# Designing a minibinder against a DUF4760 protein

Our target is a DUF4760 domain-containing protein from Gammaproteobacteria.

Target sequence: MEDALIGLAGLLIGILLNEYYRRSSRIEKYSSQVFEKRLEVYEGLMSEVKQAADIISDLVENPNIDVDKKKEIAFHAGLAVATYTDRHQFYLNEEISVHCTMVFIRTPDIFEETTNEQELKLFRMSTKETYEMIRSEAGIVELDSLFRSITKSSPGGELIEYYRKAKKAHARKA

Starting binder: MEEQKFAKIALRLFLKWFKKNPEAFEKVLEKHGDDFEFVLDNIDDPDKSAEIFDLLYKLYTEARQ

Modelled complex:
């Protein structure tokens, strides 16, 4: 009777361990897919911002487009960035999403009877800041993916704390 | 109305940012709570979109500082 109970306990333990490993494999796969999607989304955001900034630069350099048309084109360039950030907001850092939207919300104000040089300077500085923020955040996403793989292989809480310190230092430096 | 669409997107992103950054939200409420309330009360009024753009930009510049 005791031998049968010991055998049953061994079977139950084996079943629980096998189920644990199976669930761990699923979690790792889904986590990797999310990080890959985040990288894709940040690359797309960079492309959208660069495309919109190129449109603004073209408008600045073109004397043959009237001011009201320049304002309209500038507005729609910004709306494209805002629409992209809203569509992908699940994957994007919240501050970057707001920043990208606010950088373009004033772009029509660049185009008055003469180019508003102060608004243009502000826009160019803010756009440069936007590129730096996106690059920094994309690097953090790559680091998170790496450490999640290591953490699943290593059961130590100390490794998790080291990772958190490295991530915080990287984001703060920008 | 595309201006209204832009304003609604901007407000949505602000609210998500404030949820994750309560210090920024408190700063806005402390100095510019009336401006933020105006945005919330008028977001569905297409005639207010230009004022909402100006207020959102003001709130953004204050909150990030």
């Amino acid at each position: 009777m005791e031998d049968a109970l010991i055998g049953l306990a061994g079977l139950l333990i084996g079943i629980l361990l096998n189920e644990y490993y199976r669930r761990s494999s699923r979690i790792e796969k889904y986590s990797s897919q999310v990080f890959e999607k985040r990288l894709e989304v940040y690359e797309g955001l960079m492309s959208e911002v660069k495309q919109a900034a190129d449109i603004i630069s073209d408008l600045v350099e073109n004397p043959n487009i009237d001011v009201d048309k320049k304002k309209e084109i500038a507005f729609h360039a910004g709306l494209a960035v805002a629409t992209y950030t809203d569509r992908h907001q699940f994957y994007l850092n919240e501050e970057i999403s707001v920043h990208c939207t606010m950088v373009f919300i004033r772009t029509p104000d660049i185009f008055e009877e003469t180019t508003n040089e102060q608004e243009l300077k502000l826009f160019r500085m803010s756009t440069k800041e936007t590129y730096e923020m996106i690059r920094s955040e994309a690097g953090i996403v790559e680091l998170d993916s790496l450490f999640r793989s290591i953490t699943k292989s290593s059961p130590g809480g100390e490794l998790i704390e080291y990772y958190r310190k490295a991530k915080k230092a990287h984001a703060r430096k920008a | 109305m595309e201006e209204q669409k832009f304003a609604k997107i901007a407000l949505r992103l602000f609210l998500k940012w404030f949820k994750k950054n309560p210090e920024a939200f408190e700063k806005v409420l402390e100095k510019h709570g009336d401006d933020f309330e105006f945005v919330l009360d008028n977001i569905d009024d297409p005639d207010k979109s230009a004022e909402i753009f100006d207020l959102l930009y003001k709130l953004y510049t204050e909150a990030r500082q």

Every structure and every verdict on binding here is computed, not measured.

## 1. I9N/L13V

We begin with I9N/L13V, in the binder's first helix, and the predicted loss is large. In our template, the best design so far, Ile9 rests against the target's Ala82 and Asp86, and Leu13 against its Thr85, Gln89 and Ser97. The mutant cannot be placed reliably on the target, so we have no new contacts to compare. Removing hydrophobic surface may be the cause, but we cannot divide the blame. We keep the starting design.

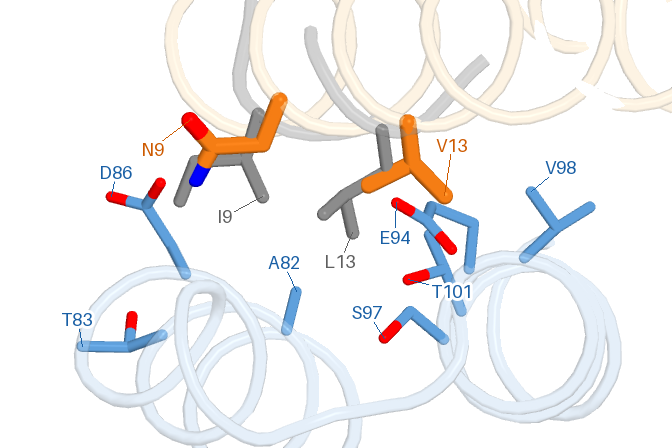
I9N/L13V near target Ala82, Asp86, Ser97 and Val98, with old side chains gray, new ones orange and target residues blue. The close-ups each come from a single predicted structure, whose polar contacts are dashed; the text counts only contacts that most of the models share.

## 2. E3K

E3K is predicted to be tolerated, making little difference. Lysine leans on the target's Phe75 just as glutamate does, which suggests that this contact uses the side chain's carbons and is indifferent to charge. Binder Arg12 loses its packing against target Asp86, at no evident cost. Glu3 stays.

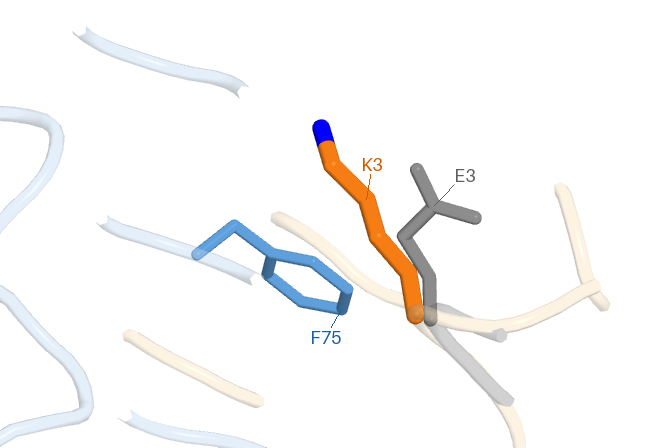
E3K beside target Phe75.

## 3. F14L

With F14L, we get a large predicted gain. Both side chains reach from helix 1 to the target's Val98 and Met102, but contacts appear elsewhere: binder Lys5, Leu13 and Leu56 now meet target Leu79, Val98 and Ile105, respectively. Perhaps replacing the bulky ring lets the whole binder settle more snugly. This mutant becomes the template.

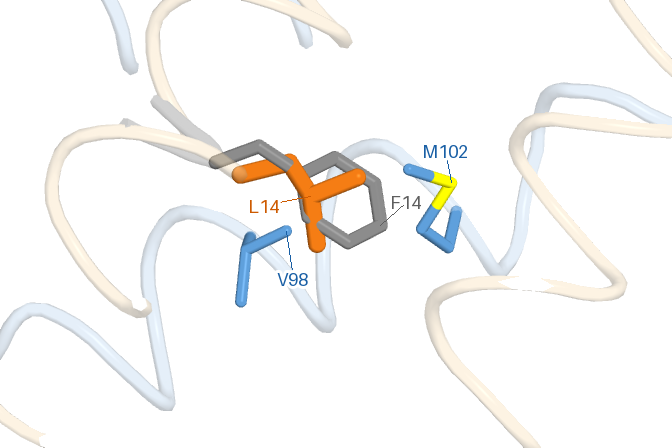
F14L with target Val98 and Met102.

## 4. F6H

The F6H mutant is expected to be a weaker binder. Phe6 sits in a mostly hydrophobic pocket formed by the target's Phe75, Gly78, Leu79, Ala82, Thr101 and Ile105. Histidine loses Ala82 and Thr101, and its smaller, more polar ring is probably a poorer filling for that space. We keep Phe6.

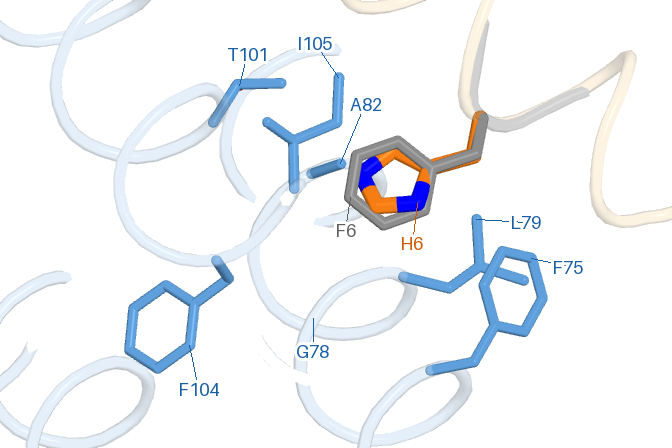
F6H among target Phe75, Gly78, Leu79, Ala82, Thr101 and Ile105.

## 5. L14V

L14V is predicted to be severely damaging. Valine still touches the target's Val98 but falls short of Met102, and binder Lys5, Phe6 and Leu13 lose target Leu79, Thr101 and Thr85, respectively. Compare the residues we have seen here: phenylalanine seems too bulky and valine too short. Leucine, between them in size, stays.

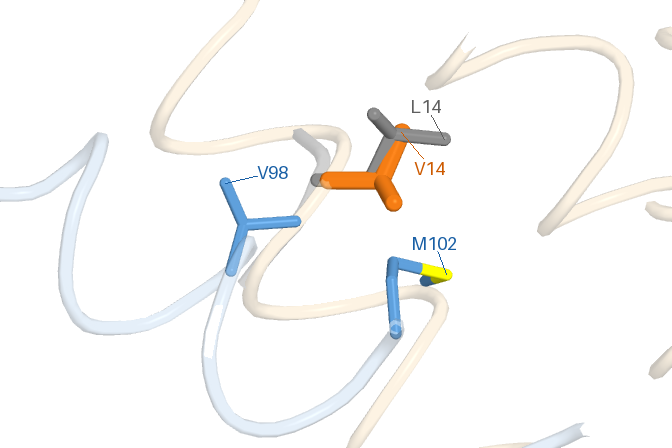
L14V next to target Val98 and Met102.

## 6. I9A/F53Y

Now take I9A/F53Y, a large predicted loss. In the template, Ile9 meets target Ala82 and Asp86, while Phe53, on helix 3, lies against target Phe75 and Ile105. The mutant yields no trustworthy arrangement of the complex. Alanine removes nonpolar surface and tyrosine brings a hydroxyl to a greasy patch, so either could be responsible. Neither is kept.

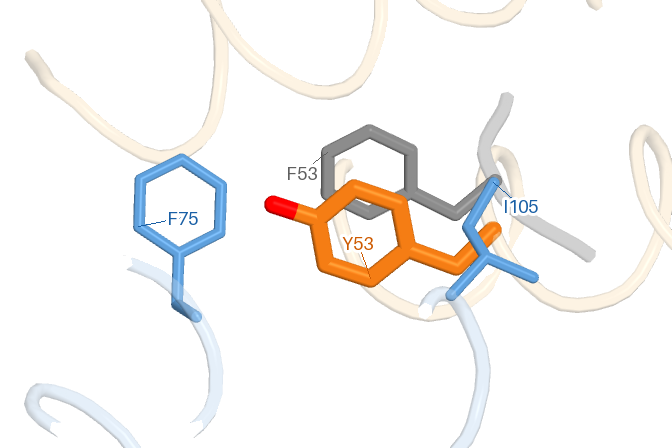
F53Y with target Phe75 and Ile105.

## 7. I9A/F53N

I9A/F53N is expected to be a far weaker binder. Ala9 only grazes the target's Leu79 and Ala82, and Asn53 holds target Ile105 but loses Phe75. Helix 1 also rearranges its contacts: Glu2 leaves target Phe75 and Leu79, Phe6 trades target Ala82 for Phe104, and Leu13 picks up Ala82.

Notice that every mutant replacing Ile9 has fared badly, but always alongside another change, so the case against those replacements is only suggestive. The template stands.

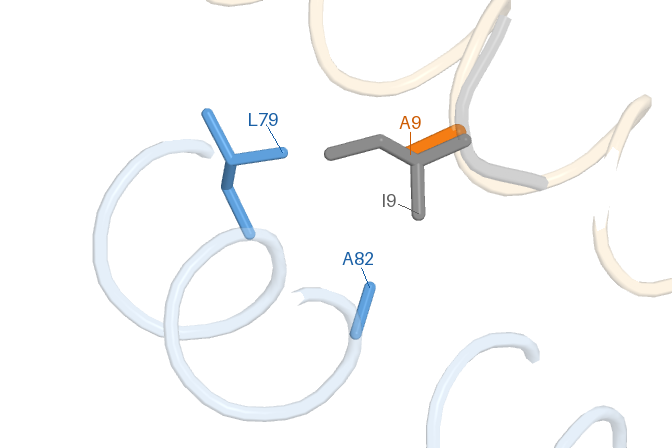
I9A near target Leu79 and Ala82, with the old binder superimposed on the new pose.

## 8. E2I

For E2I, the predicted loss is large. Glu2, at the start of helix 1, lies against the target's Phe75 and Leu79 and hydrogen-bonds to its His76. Isoleucine touches His76 and Leu79, but loses Phe75 and cannot make that bond. Extra hydrophobicity apparently does not replace a well-placed polar partner, and we keep Glu2.

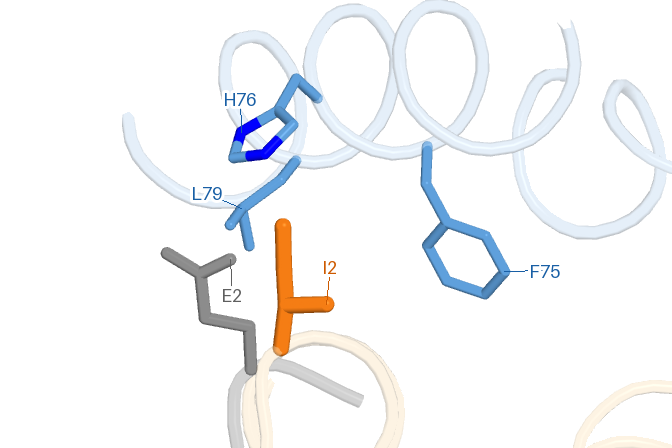
E2I beside target Phe75, His76 and Leu79.

## 9. L13I/R64Y

L13I/R64Y is predicted to be damaging. Ile13 gives up the target's Gln89 and gains Asp86 and Thr101. On helix 3, Arg64's salt bridges to target Glu95 and Glu129 give way to hydrogen bonds from a neutral tyrosine. Meanwhile, binder Lys5, Phe6 and Leu56 lose target Leu79, Thr101 and Met102, respectively. The missing charge or isoleucine's different branching could each matter. We carry neither change forward.

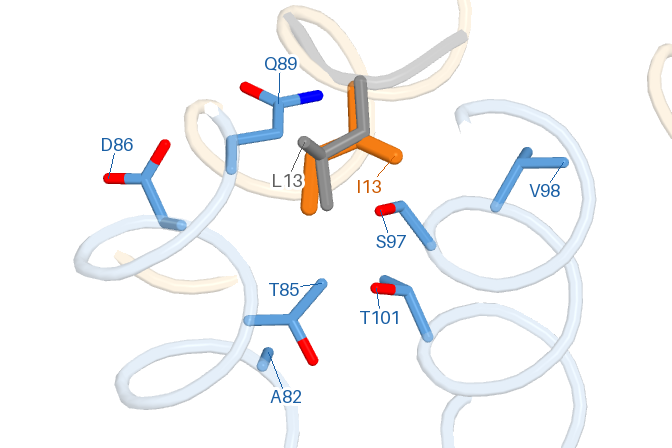
L13I among target Thr85, Asp86, Gln89, Ser97, Val98 and Thr101.

## 10. F6I/A10S

F6I/A10S brings a large predicted loss. Ile6 retains the target's Phe75, Leu79 and Ala82 but no longer reaches Gly78, Thr101 or Ile105. Ser10, like the alanine it replaces, only brushes the target around Met102. Binder Lys5 and Leu13 also lose target Leu79 and Thr85. An underfilled pocket would agree with F6H, though serine's hydroxyl may carry its own cost. The template is unchanged.

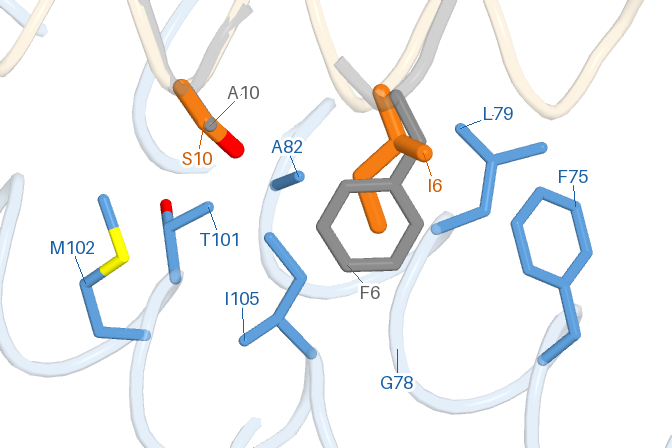
F6I/A10S with target Phe75, Leu79, Thr101, Met102 and Ile105.

## 11. L13Q

The L13Q mutant is expected to be a stronger binder. Leucine offers only nonpolar contact to the target's Thr85, Gln89, Ser97 and Val98, a largely polar group. Glutamine stays against Ser97 and Val98 while its amide hydrogen-bonds to target Thr85 and Thr101.

There is a price: binder Lys16 loses its bond to the target's Gln89 backbone, Trp17 its contact with target Glu94, and Arg64 its salt bridge to target Glu95. Satisfying the threonines seems to outweigh this, and Gln13 enters the template.

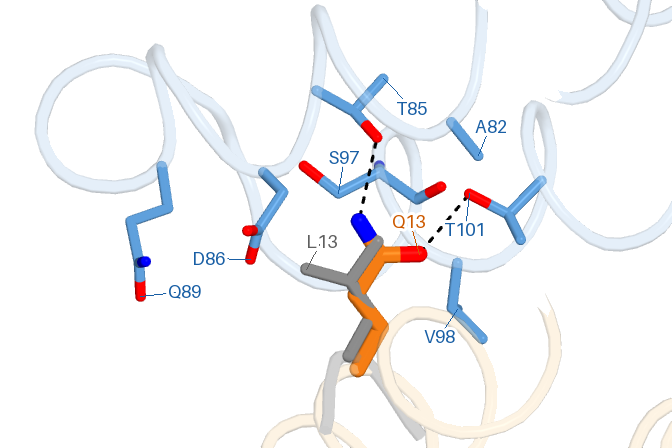
L13Q among target Thr85, Gln89, Ser97, Val98 and Thr101.

## 12. A50E/T61F

A50E/T61F is predicted to be advantageous. Neither original residue, both on helix 3, touches the target consistently. Phe61 now covers the target's His99 and Met102, and binder Ala10 also closes on Met102. Glu50 lands near target Asp109, where like charges should repel. The added aromatic surface is the likelier source of the gain, but no mutant separates the changes. Both join the template.

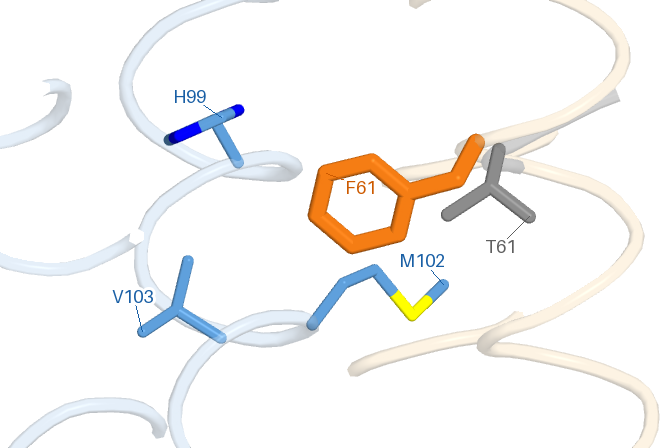
T61F beside target His99, Met102 and Val103.

## 13. D54S

D54S is predicted to be neutral. Asp54, on helix 3, forms a salt bridge with the target's Arg106 but also sits near its Asp109. Serine just skims Arg106. Losing an attraction and a repulsion together may roughly cancel out. The template retains Asp54.

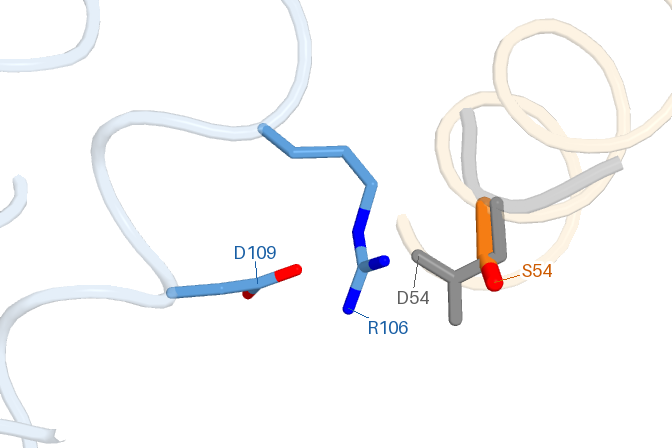
D54S with target Arg106 and Asp109.

## 14. R64K

R64K gives no clear predicted gain or loss. In the current template, Arg64 again pairs with both target Glu95 and Glu129. Lysine keeps the Glu129 salt bridge and hydrogen-bonds to target His99, so either positive side chain appears to serve. We stay with arginine.

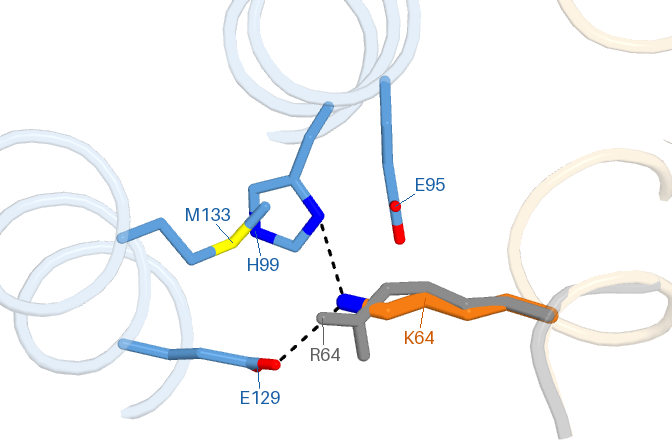
R64K near target Glu95, His99 and Glu129.

## 15. K5I

K5I is predicted to be tolerated, leaving things about level. Lys5 makes only glancing contact with the target's Leu79 and Thr83, and isoleucine only with Leu79. This helix 1 position is probably too peripheral to reward hydrophobicity. Lys5 remains.

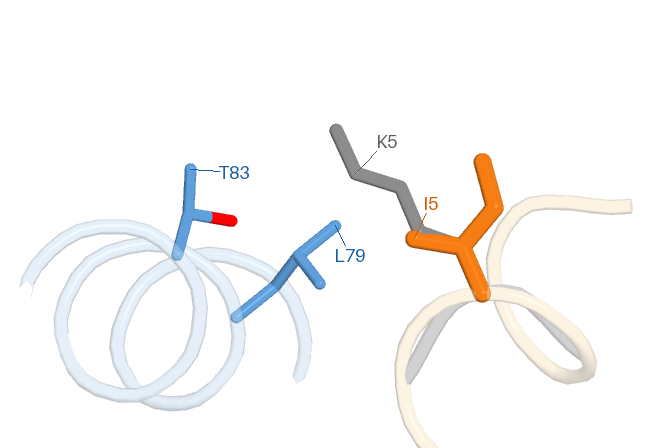
K5I beside target Leu79 and Thr83.

## 16. E3Q

The E3Q mutant is expected to bind about as well as the template. Glutamine preserves glutamate's contact with the target's Phe75. Negative, positive and neutral side chains all fare alike here, so charge seems unimportant. We keep Glu3.

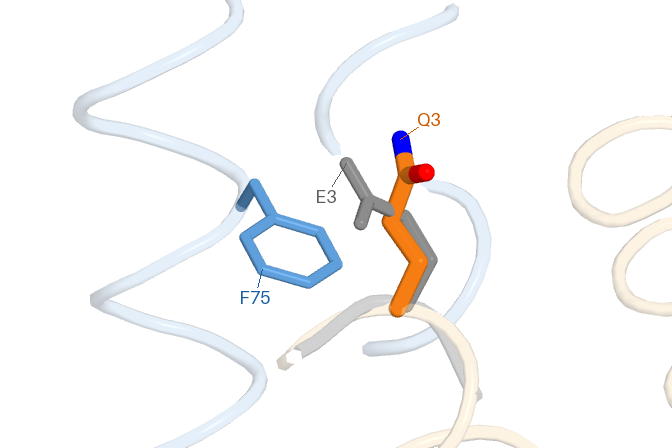
E3Q next to target Phe75.

## What this target wants

Our best design is mutant 12, which carries L13Q/F14L/A50E/T61F. Its interface is modelled with confidence, and it is expected to be a far stronger binder than the starting design.

Final binder: MEEQKFAKIALRQLLKWFKKNPEAFEKVLEKHGDDFEFVLDNIDDPDKSEEIFDLLYKLYFEARQ

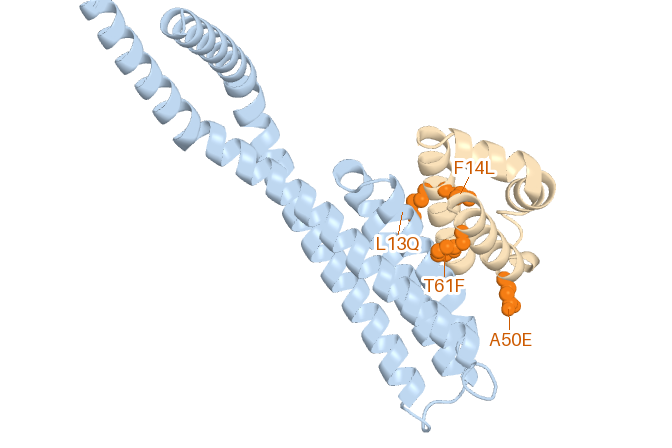
The final complex, with the target pale blue, the binder pale orange and side chains that differ from the start as orange spheres.

So what do the predictions favor? On binder helix 1, they favor hydrophobic residues of the right size: Phe6 in the pocket between target Phe75 and Ile105, and Leu14 against target Val98 and Met102. They also favor polar partners for polar groups, with Glu2 at target His76 and Gln13 at target Thr85 and Thr101.

Other preferences rest on paired changes and are less certain: Ile9 by target Ala82, Phe53 by target Phe75 and Ile105, Phe61 over target His99 and Met102, and a positive residue at position 64 near target Glu129. Binder Trp17, Leu56, Tyr57 and Tyr60 also line the interface but remain untested, while positions 3, 5 and 54 accept the changes tried.

The predictions argue against a smaller or more polar residue at binder position 6, anything as bulky as phenylalanine or as short as valine at 14, and giving up the hydrogen bonds at 2 or 13 for plain hydrophobic contact.